Tuning a nanobody against WhiB

The starting design is a 120-residue nanobody that sits on WhiB, a transcriptional regulator from Saccharopolyspora, using all three of its CDR loops. Nothing here has been measured: every structure and every outcome is a computer prediction.

The target sequence is: MRSRVTEFLSSQIERVEPFAEADGWKLLHLVDRRDDRNCADIPVDVFFPAADEFNGRAQRFRLRRQIAEKCKGCPVVDECLAGAVLRGERYGSWGGVAQPDFQELGRLWRRKHAADDEPEVERVGCDATHHGTVSAYANYGCRCPDAREASRSHRAEQRARRKGVA

The starting nanobody is: QVQLQESGGGLVQPGGSLRLSCTASESFDDILRMGWYRQISGKERELVARIRIFADKTDYSDSVKGRFTITRDNTKNTVYLQMNSLKRGDTAVYYCNADYATPSSSGEIWGQGTQVTVSS

This is the structural model for those sequences.
Amino acid sequence: MRSRVTEFLSSQIERVEPFAEADGWKLLHLVDRRDDRNCADIPVDVFFPAADEFNGRAQRFRLRRQIAEKCKGCPVVDECLAGAVLRGERYGSWGGVAQPDFQELGRLWRRKHAADDEPEVERVGCDATHHGTVSAYANYGCRCPDAREASRSHRAEQRARRKGVA
Amino acid sequence: QVQLQESGGGLVQPGGSLRLSCTASESFDDILRMGWYRQISGKERELVARIRIFADKTDYSDSVKGRFTITRDNTKNTVYLQMNSLKRGDTAVYYCNADYATPSSSGEIWGQGTQVTVSS
């Protein structure tokens, strides 16, 4: 018997399969250069939720719908998802797939492609390709001034949202 | 600025074949997908075939599936459209199109068009 979650994740695997031989970092570059991305003017914390935004069934359902709607029709939605999976991103929502569904997709992808490949995401600090963002801080260990400020601003925004809700 | 150069159009009999080529003036590094649209006289441009530059994914209109094949050679910055089993209804101006990663105003680049005429 197949669950709706299993069917959803299977369909997301199908979105990534055409990119299986692609360079995840090249895909990141393509996404980053696209100024008409749906998320260009959306606060990054929408895609990097706090734990209380996805730790319950209702919260996960709401977040799943929100992320899918925000990313619908994005010109780089497939490159965003596939790139993140191929790079082994551990945090965030990518290509219309909300955290934590994205993390489960990543686990299923690695299992299906059970080569000895490790996720390319290693915490090696800031480099020329990946620096200065919330994702660079969270996923890559970048600690440059721009990344520290991005992380600080992200956490402050999360605190402000929680206060407004509470 | 990236420019597209098309070639390979012409006159062919029904049932015949043609291969269109489209070469980008610069490396494919910033191009997401390329493909072919066609404009049949008196009609709007329609998608024929499209290929992603950095993925194994193609899209075809229903009217050409099984007869047309799009391929790419990233080392030559070129995409090809192999058109087999051509029909009179395939007569059109064929336009190469590229969708690049950093749009200027629309995110697309168009070739000048090449005429394909299927007639006996």
């Amino acid at each position: 018997m197949r669950s709706r979650v299993t069917e959803f994740l299977s369909s997301q695997i199908e979105r990534v399969e055409p990119f299986a031989e692609a360079d995840g970092w090249k895909l990141l570059h393509l996404v980053d250069r696209r100024d008409d991305r749906n998320c260009a003017d959306i606060p990054v914390d929408v895609f990097f939720p706090a734990a209380d935004e996805f730790n319950g069934r209702a919260q996960r359902f709401r977040l799943r719908r929100q992320i899918a709607e925000k990313c619908k029709g994005c010109p780089v939605v497939d490159e965003c998802l596939a790139g993140a999976v191929l790079r082994g991103e551990r945090y965030g929502s990518w290509g219309g797939v909300a955290q934590p569904d994205f993390q489960e997709l990543g686990r299923l992808w690695r299992r299906k492609h059970a080569a000895d490949d490790e996720p390319e995401v290693e915490r090696v600090g800031c480099d020329a390709t990946h620096h200065g963002t919330v994702s660079a801080y969270a996923n890559y260990g970048c600690r440059c001034p721009d990344a520290r400020e991005a992380s600080r601003s992200h956490r402050a925004e999360q605190r402000a949202r929680r206060k407004g809700v509470a | 600025q990236v420019q597209l150069q098309e070639s390979g159009g012409g006159l062919v009999q029904p049932g015949g074949s043609l291969r269109l080529s489209c070469t980008a003036s610069e490396s494919f590094d910033d191009i997401l997908r390329m493909g072919w649209y066609r404009q049949i006289s008196g009609k709007e441009r329609e998608l024929v075939a499209r290929i992603r530059i950095f993925a194994d994914k193609t899209d075809y209109s229903d009217s050409v599936k099984g007869r047309f094949t799009i391929t790419r050679d990233n080392t030559k910055n070129t995409v090809y459209l192999q058109m087999n089993s051509l029909k009179r209804g395939d007569t059109a101006v064929y336009y190469c199109n590229a969708d690049y990663a950093t749009p200027s105003s629309s995110g697309e680049i168009w070739g000048q068009g090449t005429q394909v005429t299927v007639s006996s």

Residues are numbered straight along each chain, with no antibody numbering scheme. CDR1 lies against a helical surface, pairing its charged side chains with the target's Lys26, Arg33 and Glu79. CDR2 reaches from that surface to the target loop holding Pro18 and Phe19, while CDR3 runs alongside the target's Arg33 and Arg34. Each round mutates the parent sequence, meaning the best design up to that point.

1. T102Y changes a CDR3 threonine that rests on the target's Arg33 and hydrogen-bonds to its backbone. Is predicted binding stronger or weaker? Neither; it is about equal, and the parent stays. Tyr102 still leans on that arginine but drops the hydrogen bond. The binder's Ala101 also loses a backbone bond to the target's Arg34, and Pro103 leaves the target's Arg34 and Asp36. This stretch seems able to shift at little cost.

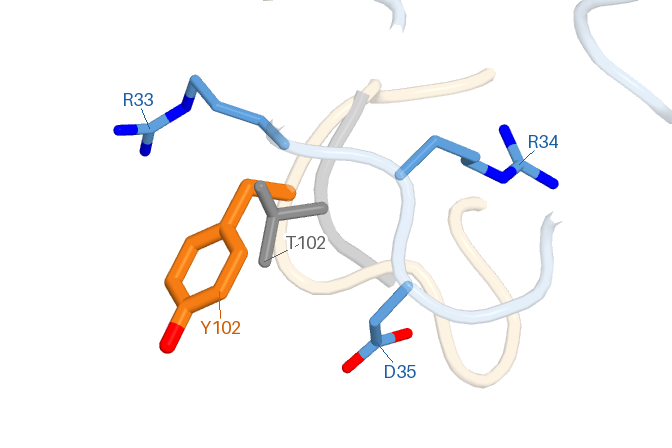
T102Y beside the target's Arg33, Arg34 and Asp35, with the old side chain in gray, the new one in orange and target residues in blue. Dashes in these pictures mark polar contacts in a single prediction; a bond that most other predictions lack is treated as absent in the text.

2. T102S keeps the hydroxyl of the same threonine and removes its methyl group. Does the variant bind more tightly than the parent in the model? No, about as tightly, so Thr102 remains. Ser102 only grazes the target's Arg33, and neighboring Pro103 moves onto that residue from the target's Arg34 and Asp36. The proline may be making up for the lost contact.

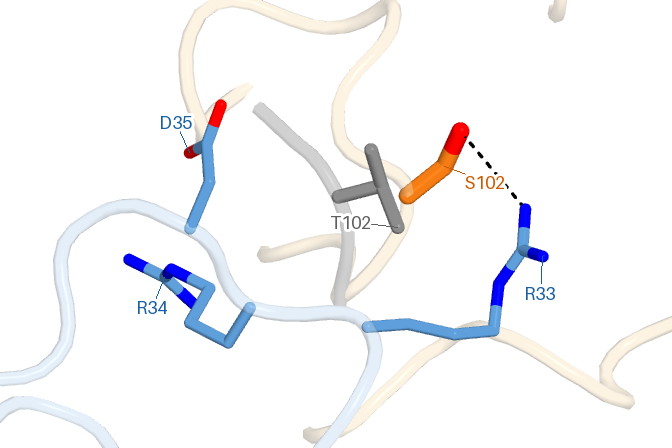
T102S with the target's Arg33, Arg34 and Asp35.

3. F54L replaces a CDR2 phenylalanine that lies against the target's helical Lys26 and Leu30. Is the binder predicted to become stickier? No, less sticky, and the mutation is dropped. The variant has no reliable placement on the target, so its contacts are unknown. Leucine is still hydrophobic, which suggests that this spot values something more, perhaps the flat face of a ring.

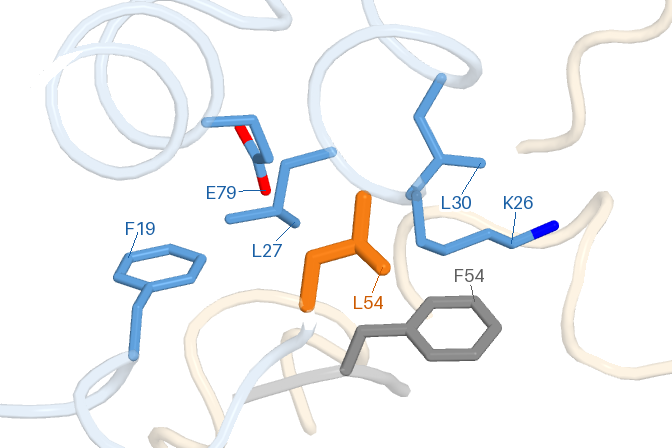
F54L laid onto the parent's pose, with the target's Phe19, Lys26, Leu27, Leu30 and Glu79.

4. The binder's Asp30, in CDR1, forms a salt bridge with the target's Arg33. Suppose D30L were present: would we expect a poorer binder? Yes, a poorer one, so the aspartate stays. The model cannot settle on a binding arrangement. Leucine is similar in size but uncharged, and leaving the arginine without its partner is the likely cost.

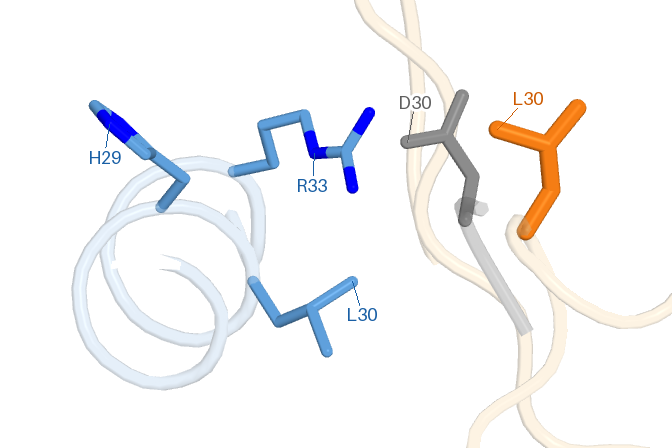
D30L with the target's His29, Leu30 and Arg33.

5. A55V enlarges a CDR2 alanine whose methyl group is tucked against the target's Pro18 and Phe19. Does it weaken predicted binding? Yes, and the parent is kept. No trustworthy pose emerges. Valine ought to suit such nonpolar neighbors chemically, so the trouble may be space, since it branches right next to the backbone.

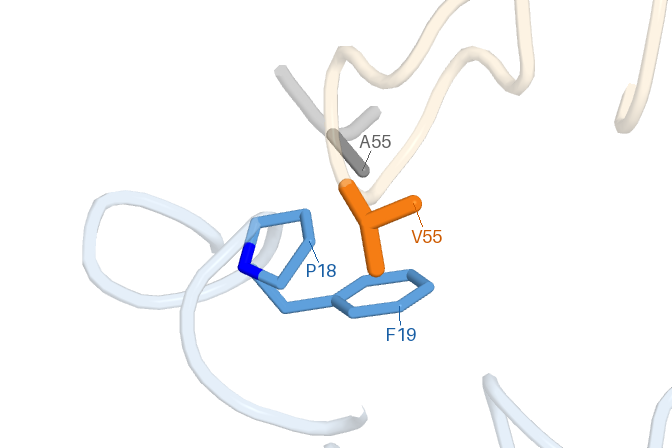
A55V superimposed on the parent's pose, beside the target's Pro18 and Phe19.

6. A55L puts a longer side chain, branched one carbon farther out, at the same contact with the target's Pro18 and Phe19. Stronger or weaker, as modelled? Much weaker, and Ala55 stays. Again the binder cannot be placed with confidence. Moving the branch outward brings no relief, which points to overall bulk as the problem.

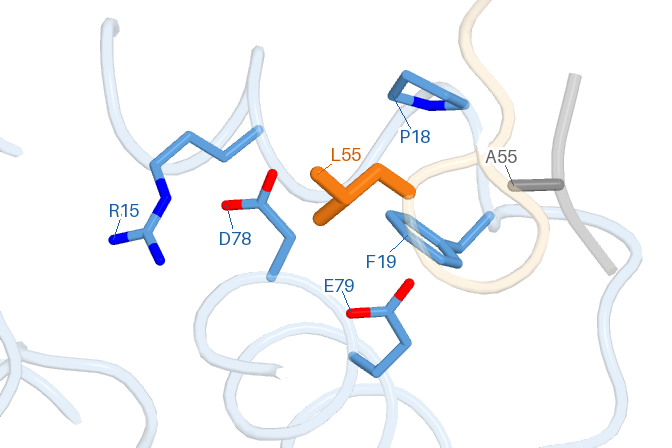
A55L laid onto the parent's pose, with the target's Arg15, Pro18, Phe19, Asp78 and Glu79.

7. T102Q offers a longer polar side chain in place of the threonine that packs and hydrogen-bonds at the target's Arg33. Is the variant expected to bind more tightly than the parent? No, about as tightly, and it is set aside. Gln102 hardly reaches the arginine, and the binder's Pro103 lets go of the target's Arg34 and Asp36. Threonine's particular contacts appear dispensable.

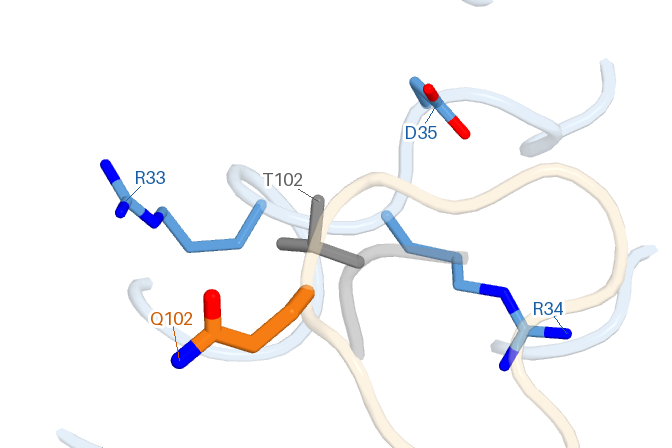
T102Q near the target's Arg33, Arg34 and Asp35.

8. F54H swaps the phenyl ring lying on the target's Lys26 and Leu30 for a smaller, more polar ring. Does that make the modelled binder stickier? Yes, much stickier, and this becomes the parent sequence. His54 touches the same target residues. In CDR3, Ala101 now packs against the target's Arg33 and Arg34 and makes a backbone hydrogen bond to the former, while Tyr100 and Ala101 lose their bonds to Arg34 and Thr102 stops packing on Arg33. Histidine keeps the flatness that leucine lacks, and its polarity may suit a spot beside a lysine, though the contacts alone do not explain so large a gain.

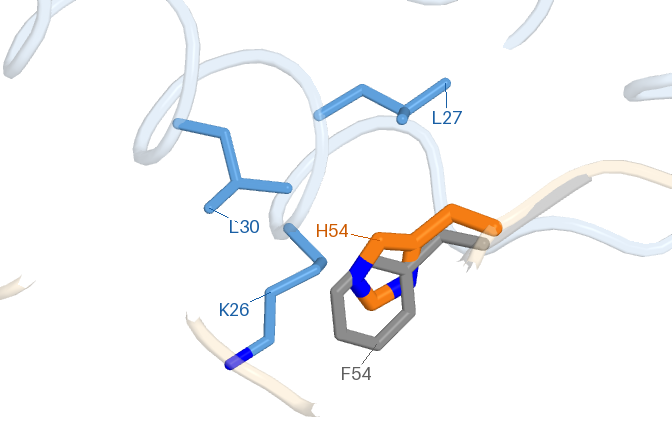
F54H with the target's Lys26, Leu27 and Leu30.

9. Asp56 in CDR2 meets the target's Pro18 through a backbone-to-backbone hydrogen bond. With D56T present, would the prediction be for a poorer binder? Yes, a far poorer one, so Asp56 is retained. Thr56 makes the very same bond, and the contacts leave the drop unexplained. One possibility is that aspartate supports the shape of the CDR2 turn in a way that branched threonine cannot.

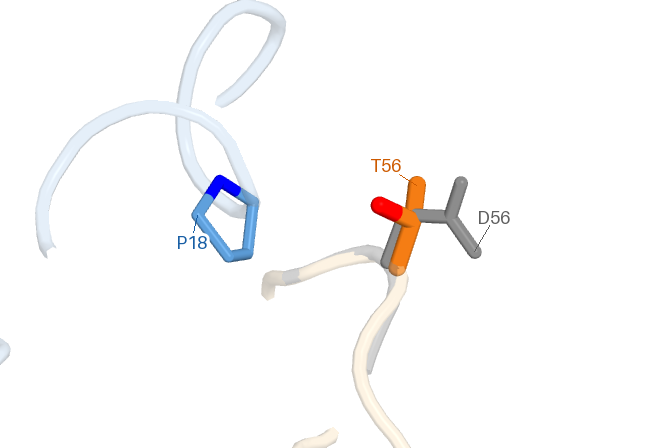
D56T beside the target's Pro18.

10. A101P alters the CDR3 alanine that nestles among the target's Leu30, Arg33 and Arg34, with a backbone hydrogen bond to Arg33. Is the result a weaker binder in the model? Yes, far weaker, and the parent stands. The complex has no dependable pose. Proline restricts the backbone and has no amide hydrogen to donate, either of which could disrupt a segment that binds through its main chain.

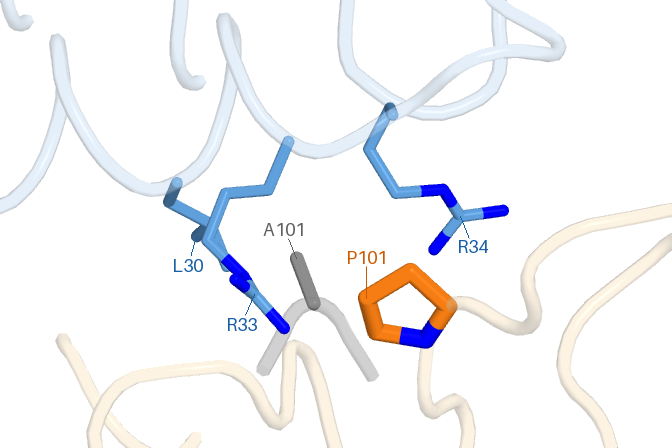
A101P with the target's Leu30, Arg33 and Arg34.

11. A55V returns, this time next to His54, with the alanine still resting on the target's Pro18 and Phe19. Is computed binding stronger or weaker on this parent? Much weaker, so Ala55 is kept. The placement is once more uncertain. Changing the neighboring ring has apparently made no extra room for valine.

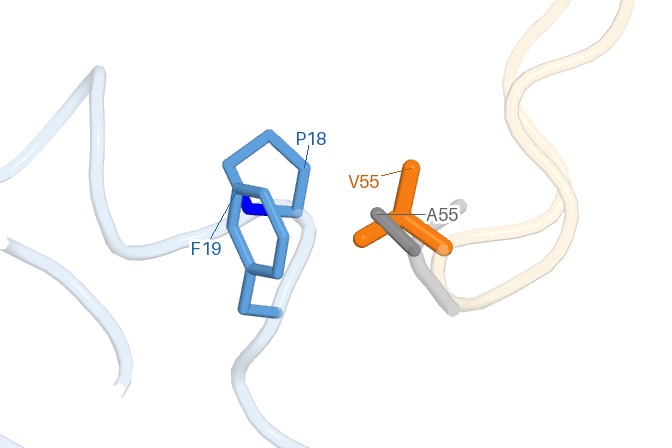
A55V on the His54 parent, with the target's Pro18 and Phe19.

12. R52T shortens a CDR2 arginine that packs against the target's Asp78 and forms salt bridges with Asp78 and Glu79. Is the variant predicted to bind more tightly than the parent? Yes, and it becomes the new parent, carrying His54 along. Thr52 gives up the acids and touches the target's Phe19. The binder's His54 adds contact with the target's Leu27, and Asp29 packs against the target's Lys26, although Ala101 loses its hold on the target's Arg33 and Arg34. Exposed salt bridges often earn little because water competes for the charges, and a compact side chain may let CDR2 seat more snugly.

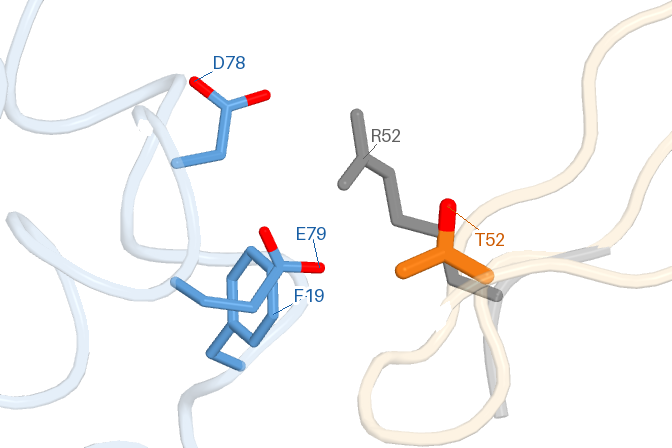
R52T with the target's Phe19, Asp78 and Glu79.

13. T102W brings the largest side chain to a position where threonine now only brushes the target's Arg33 and Arg34. Should we expect a stickier binder? No, one about equally sticky, and the parent is unchanged. Trp102 makes the same glancing contacts, and the binder's Asp29 stops packing against the target's Lys26. With small, polar and aromatic replacements all tolerated, position 102 probably lies at the open edge of the interface.

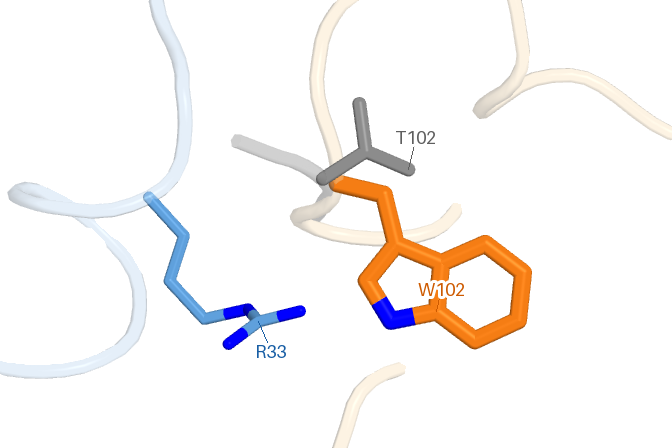
T102W beside the target's Arg33.

14. Leu32 in CDR1 sits among the target's Leu30, Val76 and Glu79. If L32W were present, would the modelled binder be poorer? Yes, much poorer, so the leucine remains. The model finds no convincing way to dock the variant. Unlike position 102, this one is surrounded by target residues, and tryptophan's rigid double ring probably cannot fit between them.

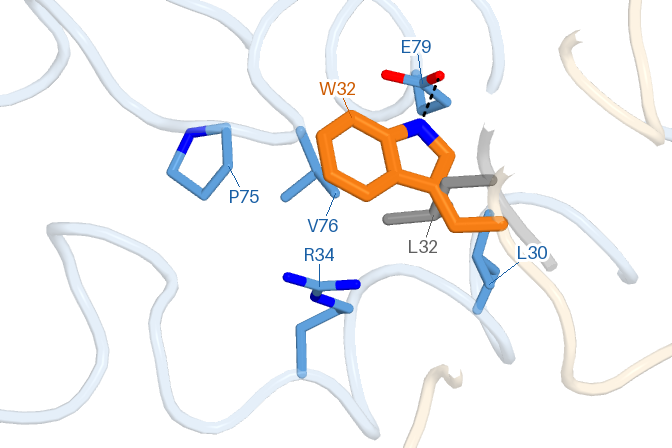
L32W with the target's Leu30, Arg34, Pro75, Val76 and Glu79.

15. A55R places a long, positive side chain where alanine touches the target's Pro18 and Phe19, not far from its acidic Asp78 and Glu79. Does predicted binding weaken? Yes, sharply, and the mutation is discarded. With no reliable pose, there is no evidence that arginine reaches those acids. Valine, leucine and arginine all lose here, and their shared feature is being larger than alanine.

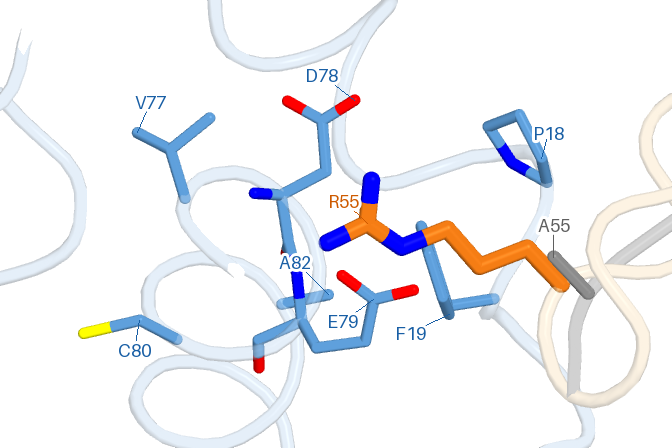
A55R overlaid on the parent's pose, with the target's Pro18, Phe19, Val77, Asp78, Glu79, Cys80 and Ala82.

16. G107F adds a ring to a CDR3 glycine that only skims the target's Arg34. Does the model call binding stronger or weaker? Neither; it is about the same, so Gly107 stays. Phe107 packs against the target's Arg34 and Asp36, and the binder's Lys57 gains a salt bridge to the target's Asp78. However, Asp29 no longer packs against the target's Lys26, nor His54 against its Leu27. The gains and losses may simply cancel.

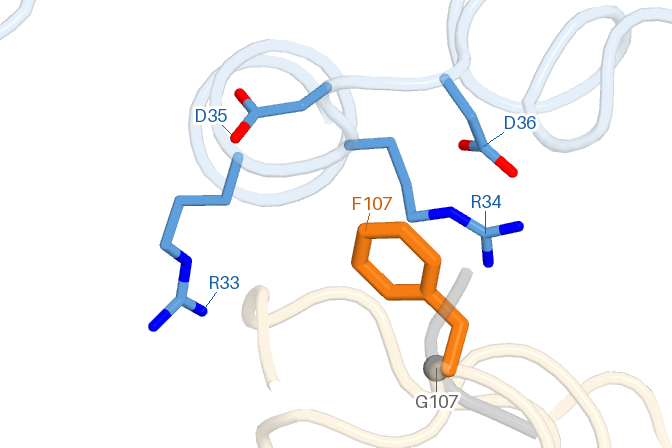
G107F with the target's Arg33, Arg34, Asp35 and Asp36.

17. R33L replaces the binder's own Arg33, in CDR1. This residue forms a salt bridge with the target's Glu79 and hydrogen-bonds to the backbone of its Pro75, but also sits near the like charge of its Arg34. Is tighter binding predicted? No, far looser binding, and the arginine is kept. The variant's position on the target is unresolved. Leucine can make neither polar interaction, and those are probably worth more than relief from the repulsion.

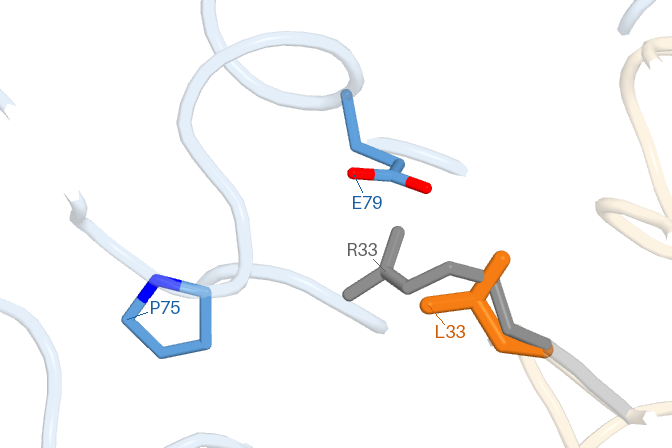
R33L laid onto the parent's pose, with the target's Pro75 and Glu79.

18. E108S removes a negative charge from a CDR3 position with no lasting target contact. Does the binder come out stickier in the prediction? Yes, stickier, and the mutation is kept. Ser108 makes no steady contact either. The binder's Ala101, though, regains its packing against the target's Arg33 and Arg34 and its backbone bond to Arg33, while Asp99 loses a salt bridge to Arg34. The effect looks indirect, perhaps through a change in how CDR3 settles.

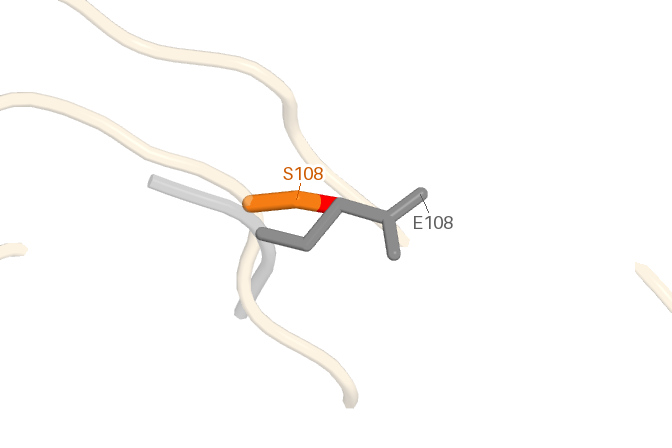
E108S, with no target residue near enough to be drawn.

The best design overall is R52T/F54H/E108S. It is predicted to bind far better than the starting nanobody, with a confidently modelled interface.

Its sequence is: QVQLQESGGGLVQPGGSLRLSCTASESFDDILRMGWYRQISGKERELVARITIHADKTDYSDSVKGRFTITRDNTKNTVYLQMNSLKRGDTAVYYCNADYATPSSSGSIWGQGTQVTVSS

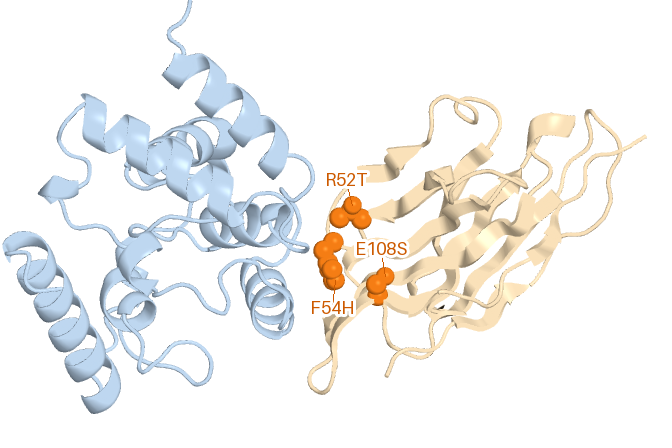
The final complex, with the target in pale blue, the binder in pale orange and the side chains that differ from the start as orange spheres.

So what does this target want? In CDR1, the predictions favor a medium-sized hydrophobic residue held between complementary charges. The binder's Leu32 fits among the target's Leu30, Arg34, Val76 and Glu79. On one side, the binder's Asp30 pairs with the target's Lys26 and Arg33, and on the other, the binder's Arg33 engages the target's Glu79 and the backbone of Pro75.

In CDR2, they favor compact side chains: threonine at 52 against the target's Phe19, a small polar ring at 54 on its Lys26, Leu27 and Leu30, and alanine at 55 against its Pro18 and Phe19. Aspartate is preferred to threonine at 56, even though the contact there is through the backbone.

In CDR3, they favor a loop that can lay its main chain along the target's Arg33 and Arg34, as Tyr100, Ala101 and Gly107 do in the final model. Serine is preferred to glutamate at 108, while position 102 accepts every side chain tried.

The changes to avoid, going by these predictions, are extra bulk at binder positions 32 and 55, leucine in place of the charges at 30 and 33 or the ring at 54, and proline at 101. Salt bridges need judging individually, since the modelled binder improves when those of Arg52 and Asp99 disappear.